The binder covers a surface of a bacterial NUDIX hydrolase that is built mostly from loops. One stretch offers alanine, proline and aromatic side chains, another is rich in proline, glycine and arginine, and a third is largely polar.

Target sequence: MHAQPKLTVDAVVFDGEDRLLLIKRKSAPFKGYYALPGGFVEVGETVEQAACRELMEETGVTAKKPQLVGIYSAPGRDPRGHVVSIAFLMELTKATAKAGDDAAAAEFVTDWRSKQLAFDHNKIVSDAVALRRERRK

The starting design is a 66-residue minibinder with an N-terminal loop and three helices: QFFLFKTDEELGQFIFKILIDYVKENGPDPEEMKTRFSYMARYIKDPEIAEKYKNLFFKEIEKLAQ

Predicted starting complex, target first:
């Protein structure tokens, strides 16, 4: 047996006003920072199912058509340990956001470009914006 | 880019705080936390600043483990 990286997902969801759905972390690491909704993949679900589940659990928001943004595997991206994230850009279907039990807040944030997000989430969002432009061509 | 608009000094301070806050909530594991610091410090371009913060962090993690 040898140690293995853990697997998470993150969801990138924009509304019709170019605001980004973010949660505010209640616990270290990055306590008090905005982060993308996301979490660990559970046994028995696909990574797409995990993204939808974590989005609903943390924010009350629903979204569809998960589109792969990328795989984020830098060893230093997560202070907790070696964690790989699979990130999805998703289409908003229900706009009412509310914080789940594990998040301090959930909201659509206007000035997301100027915020230091938790982990490598600034990189994930940058890549998602580039993917969003490709889809519009 | 993981980190917005930080000098290497600011980045060292940022990494130090993120990891120390984590240790305070979850307890020290000195060898694991030293490993986590080393991976995050790869984003610090100036090797003197990286070494400065490595030394500061390693001292603090050993103190917290006592």
């Amino acid at each position: 047996m040898h140690a293995q990286p853990k697997l998470t997902v993150d969801a990138v969801v924009f509304d019709g006003e170019d605001r980004l759905l973010l949660i505010k972390r209640k616990s270290a690491p990055f306590k008090g920072y905005y982060a993308l909704p996301g979490g660990f993949v559970e046994v028995g679900e696909t990574v797409e199912q995990a993204a939808c589940r974590e989005l609903m659990e943390e924010t009350g928001v629903t979204a569809k058509k998960p589109q792969l943004v990328g795989i984020y595997s830098a060893p230093g991206r997560d202070p907790r340990g070696h964690v790989v994230s699979i990130a999805f850009l998703m289409e908003l279907t229900k706009a009412t956001a509310k914080a789940g039990d594990d998040a301090a807040a959930a909201e659509f944030v206007t000035d997301w470009r100027s915020k230091q997000l938790a982990f490598d989430h600034n990189k994930i969002v940058s890549d998602a914006v580039a993917l969003r432009r490709e889809r519009r061509k | 880019q993981f980190f917005l608009f930080k000098t290497d000094e600011e980045l060292g301070q940022f990494i130090f705080k993120i990891l120390i806050d984590y240790v305070k909530e979850n307890g020290p594991d000195p060898e694991e936390m030293k490993t986590r610091f080393s991976y995050m410090a790869r984003y610090i371009k100036d090797p003197e600043i990286a070494e400065k913060y490595k030394n500061l962090f390693f001292k603090e993690i050993e103190k917290l483990a006592q």

All structures and binding outcomes here are a model's predictions, and none comes from an experiment. Each step makes substitutions in the working design, the best one so far.

## Step 1: L4->I

L4, in the binder's N-terminal loop, rests against target K115 and N122 and makes a backbone hydrogen bond to Q116. With L4->I, predicted affinity is about the same, and the working design stays. Isoleucine keeps the bond and touches target Q116 and N122, so either aliphatic shape seems to fit.

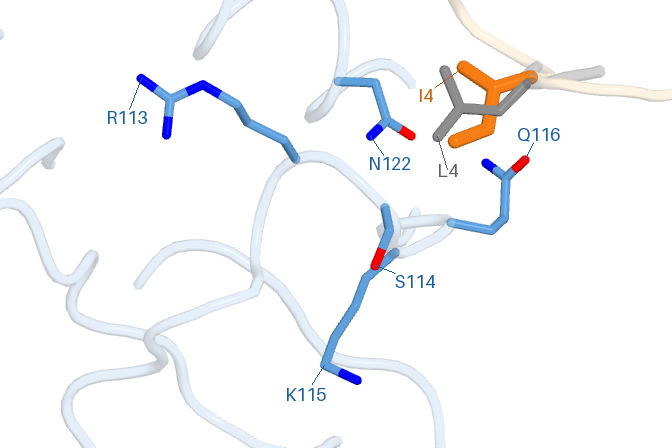
L4->I beside target R113 to Q116 and N122, with the old side chain gray, the new one orange and the target blue. These views use one predicted model apiece and draw its polar contacts as dashes; the text goes by what most predictions agree on, which may be fewer bonds.

## Step 2: K6->R + D21->A

Binder K6, in the loop, grazes target Q116, while D21 in helix 1 grazes target A28. The variant underperforms in silico and is dropped. The model cannot place it confidently, and such marginal contacts do not explain the loss.

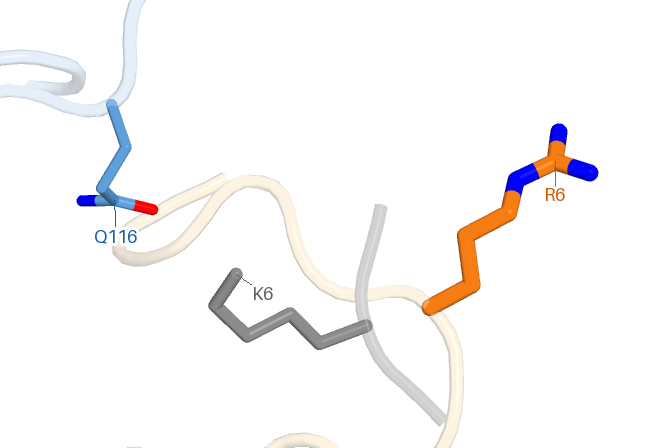
K6->R near target Q116.

## Step 3: R36->Q

From binder helix 2, R36 hydrogen-bonds to the backbone of target P75, D78 and G81. R36->Q raises predicted affinity and enters the working design. Glutamine lies against target P79, which binder M40 stops touching. A shorter, neutral side chain may better suit a target loop already carrying R77 and R80.

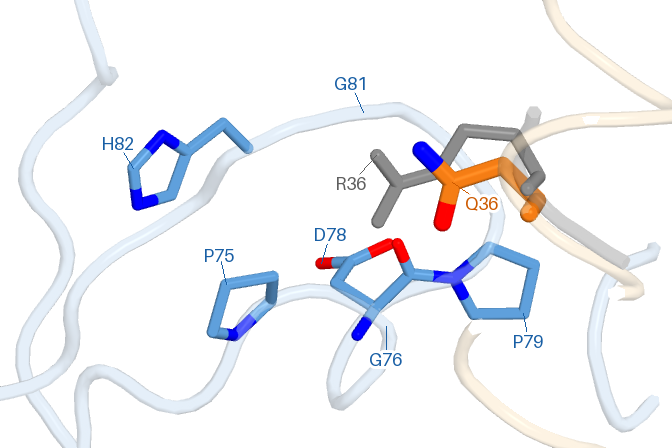
R36->Q with target P75, G76, D78, P79, G81 and H82.

## Step 4: Q1->E + Y22->V + E32->D

Y22, in binder helix 1, sits against target A28, P29 and R80. Binder Q1 only brushes target N122 and K123, as E32 in helix 2 does G81. By the model, this variant is far less likely to bind, and it is set aside. No reliable pose emerges. Losing the tyrosine is a plausible cause, though the substitutions are not separated.

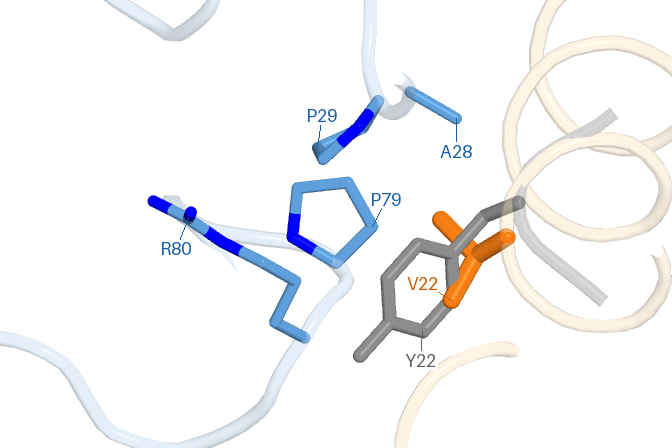
Y22->V with target A28, P29, P79 and R80.

## Step 5: E25->Q + M40->V + R42->L

E25, in binder helix 1, forms a salt bridge with target K31 and a hydrogen bond to the A28 backbone. In helix 2, M40 touches target G76 and R42 bonds to the backbone of target P75. Predicted affinity falls sharply, so the working design stands. The binder's placement becomes uncertain, and the lost charge pair or a valine that favors helices poorly could contribute.

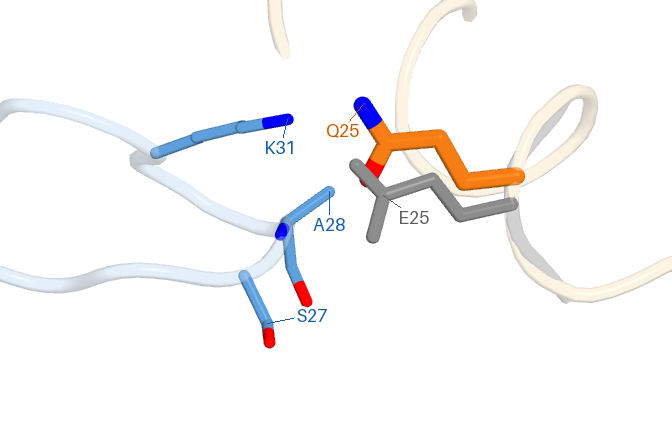
E25->Q, laid onto the earlier pose, with target S27, A28 and K31.

## Step 6: L4->T + F14->M

Binder L4 contacts target Q116 and N122, and F14 in helix 1 nestles among target F30, Y33 and Q116. The pair underperforms heavily in silico and is discarded. There is no dependable pose to inspect. Methionine may be a poor replacement for a ring among aromatic neighbors, but threonine could share the blame.

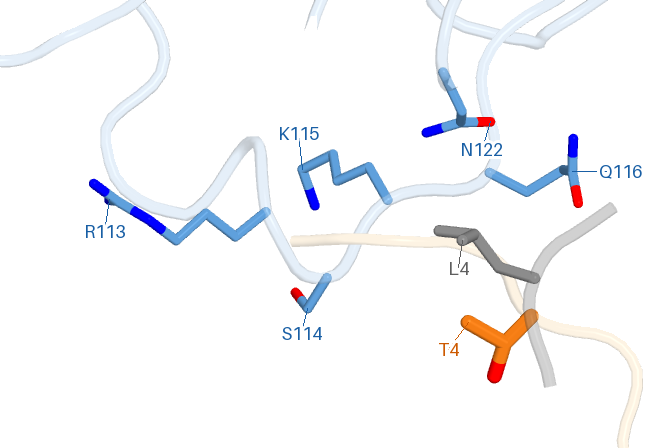
L4->T, laid onto the earlier pose, with target R113 to Q116 and N122.

## Step 7: F5->G + R42->D

F5, in the binder's loop, has no lasting target contact, while R42 bonds to the backbone of target P75. The variant outperforms the working design in silico and replaces it. Neither new residue holds onto the target, but binder I18 gains contact with target P79, and Q36 bonds to the backbone of target P75 and D78. The benefit looks indirect, perhaps a reseating of the helices, and cannot be assigned to either substitution.

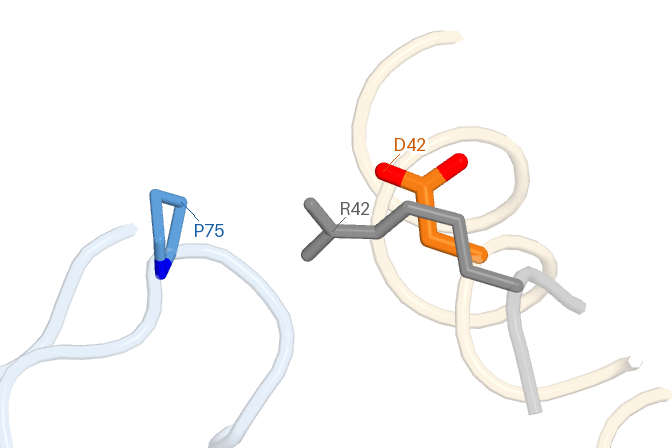
R42->D near target P75.

## Step 8: L4->E + Y22->Q

Binder L4 engages target Q116 and N122, and Y22 covers target A28, P29 and R80. Computed affinity is much lower, and neither substitution is kept. E4 makes no stable contact, and Q22 only skims the target. Binder E25 and N26 gain contacts with target S27 and A28, but F14 loses target Q116 and I18 loses target Y33. These polar replacements probably supply too little packing surface.

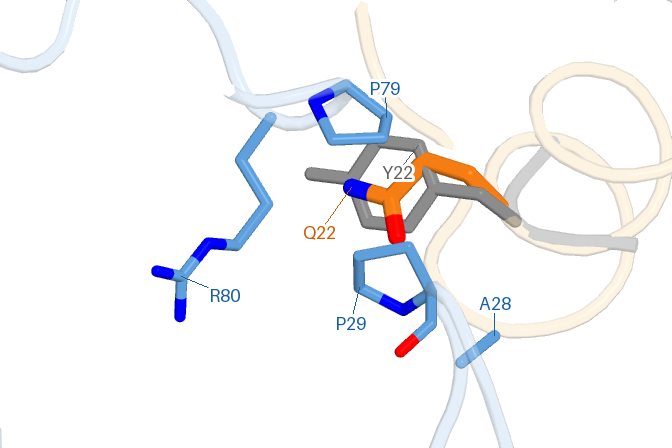
Y22->Q with target A28, P29, P79 and R80.

## Step 9: F2->P

In the binder's loop, F2 touches target R77, F119 and D120, and its backbone bonds to Q116. The model finds F2->P more likely to bind, and it is carried forward. Proline touches only target D120, but binder F3 now settles against target F30 and Q116. Proline's restricted backbone may help position its neighbor.

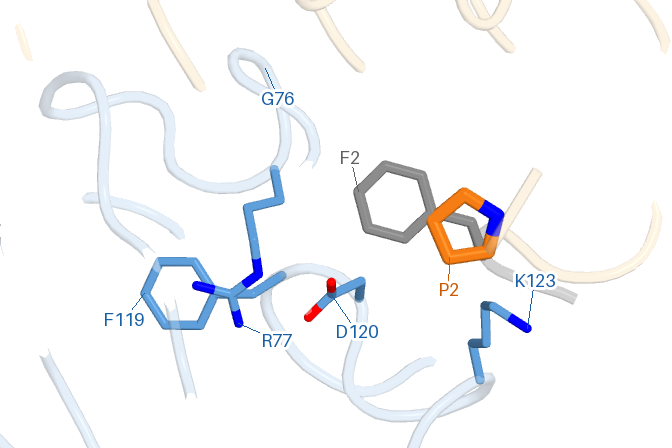
F2->P with target G76, R77, F119, D120 and K123.

## Step 10: F14->Y + Y22->F + E25->M

All three lie in binder helix 1: F14 meets target F30, Y33 and Q116, Y22 meets A28, P29 and R80, and E25 bonds to the A28 backbone. The variant is far weaker in predicted affinity and is dropped. The model settles on no clear pose. Each substitution adds or removes a polar group, which this face may tolerate poorly.

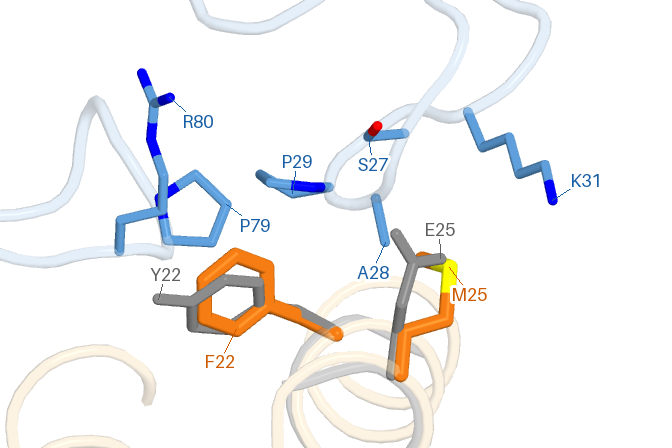
Y22->F + E25->M, laid onto the earlier pose, with target S27, A28, P29, K31, P79 and R80.

## Step 11: P2->N

Binder P2 rests on target D120. P2->N underperforms in silico, so proline stays. Asparagine keeps that contact and adds a backbone bond to target Q116, but binder F3 leaves target F30 and Q116. This supports the idea that proline helps through its neighbor.

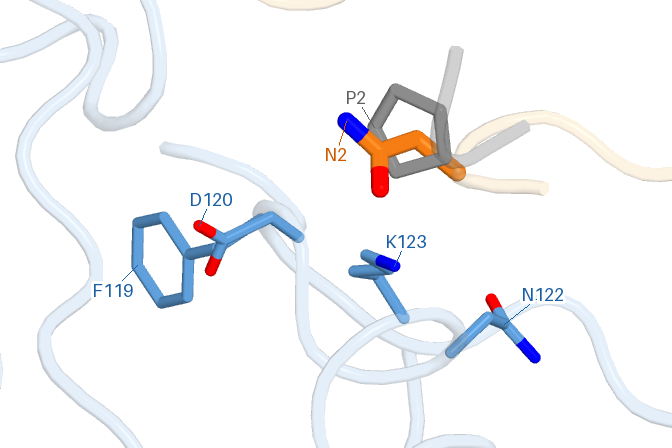
P2->N with target F119, D120, N122 and K123.

## Step 12: P2->V + F14->L + Y22->R

Binder P2 touches target D120, F14 the target patch around F30, and Y22 target A28, P29 and R80. Binding is much less likely by the model, and the working design is unchanged. No trustworthy pose results. Removing two interface rings and putting a positive charge near target R80 are both possible causes.

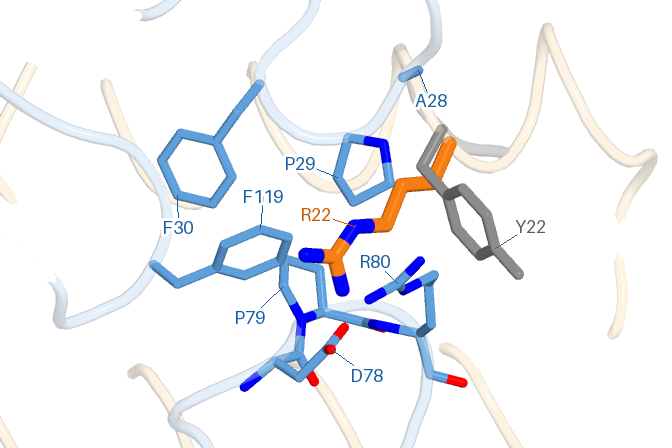
Y22->R, laid onto the earlier pose, with target residues including A28, P29, P79 and R80.

## Step 13: Y22->F

This substitution removes only the hydroxyl from binder Y22, which lies against target A28, P29 and R80. Predicted affinity drops steeply, and tyrosine is retained. Phenylalanine touches the same residues. Elsewhere, binder F3 loses target F30 and Q116, and I18 loses target P79, while P2 and K6 gain bonds to target Q116 and Y39 reaches target G76. The hydroxyl appears to matter, perhaps for how the binder sits, though the local contacts do not show why.

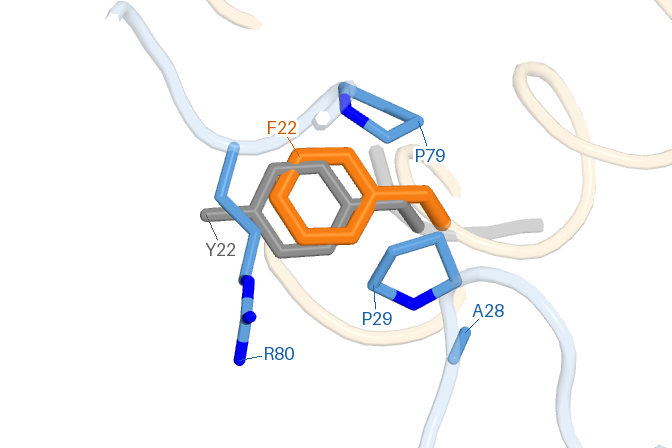
Y22->F with target A28, P29, P79 and R80.

## Step 14: L4->I + I15->L + F58->N

Binder L4 contacts target K115, Q116 and N122, whereas I15 in helix 1 and F58 in helix 3 have no persistent target partner. This combination outperforms in silico and becomes the working design. I4 keeps target Q116 and N122. Binder E25 regains its salt bridge with target K31 and Y43 meets target R77, although Q36 loses a bond to target G81. Since L4->I alone is neutral in step 1, the other substitutions may contribute by adjusting the fold, but neither is isolated.

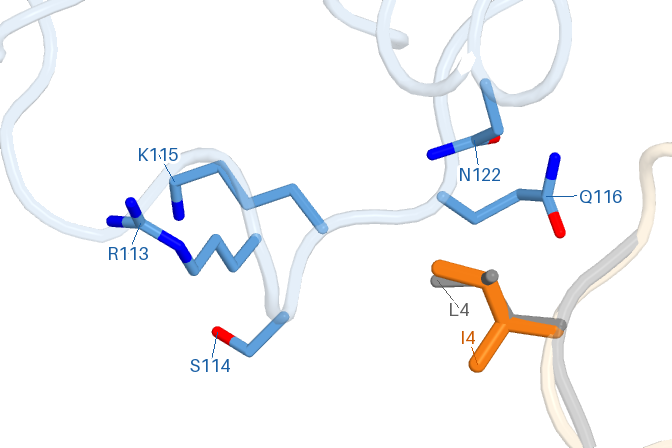
L4->I with target R113 to Q116 and N122.

## Step 15: S38->R + I44->V + P47->K

Binder S38 in helix 2, I44 in the following loop and P47 in helix 3 all lack stable target contacts. The model rates the variant far less likely to bind, and it is not kept. R38 reaches target P75 and G76, and binder I18 shifts from target P79 to P29 and Y33. Binder E25 loses its salt bridge, and Q36 its bond to target P75. The bulky arginine may displace the binder, though the other substitutions could also alter its shape.

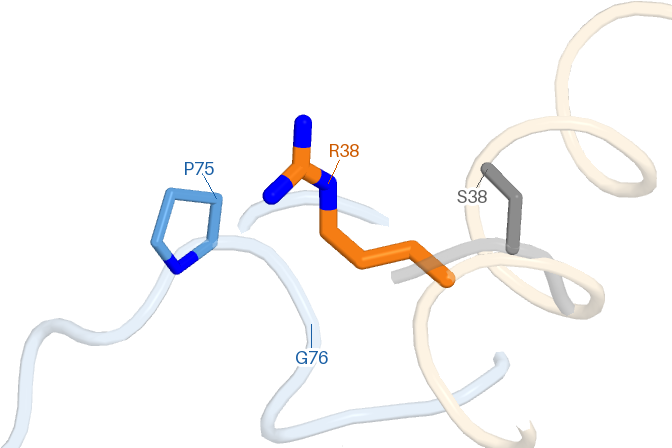
S38->R with target P75 and G76.

## Step 16: K63->R

K63, in binder helix 3, makes no sustained contact with the target. Predicted affinity is essentially unchanged, and lysine stays. Arginine also finds no partner, as might be expected for a like-charged swap away from the interface.

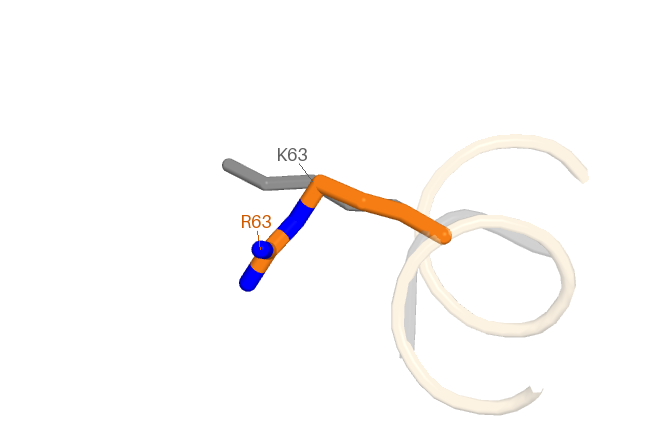
K63->R, with no target residue close enough to draw.

## What the predictions favor

The best design overall comes from step 14 and carries F2->P + L4->I + F5->G + I15->L + R36->Q + R42->D + F58->N. It far outperforms the starting design in silico, and its interface is modelled with confidence.

Final sequence: QPFIGKTDEELGQFLFKILIDYVKENGPDPEEMKTQFSYMADYIKDPEIAEKYKNLFNKEIEKLAQ

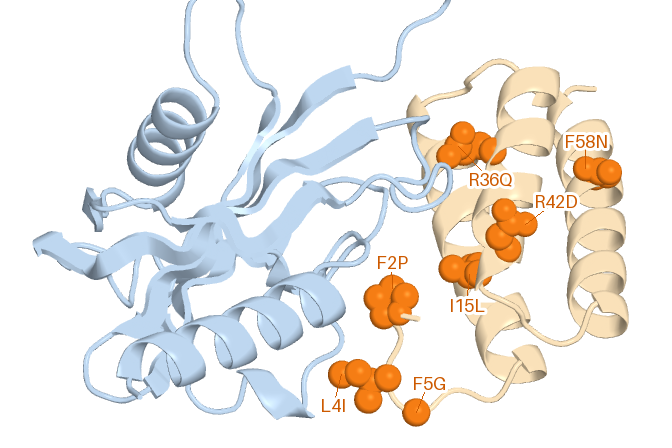
The final complex, with the target pale blue, the binder pale orange and side chains that differ from the start as orange spheres.

Along binder helix 1, the predictions favor tyrosine at 22 against target A28, P29 and R80, where even phenylalanine falls well short. They also favor F14 beside target F30 and Y33, and E25 paired with target K31, although both are changed only in combinations. Aliphatic I18 and L19, never varied, cover target P79.

In binder helix 2, glutamine is preferred to arginine at 36, where it bonds to the backbone of target P75 and D78. Binder Y39, M40 and Y43 pack along the same loop. The binder's N-terminus does best with proline at 2, F3 against target F30, and leucine or isoleucine at 4, bonded through its backbone to target Q116.

The predictions argue against replacing binder Y22 and, less certainly, against polar residues at 4, loss of the ring at 14 or the charge at 25, and added bulk at 38.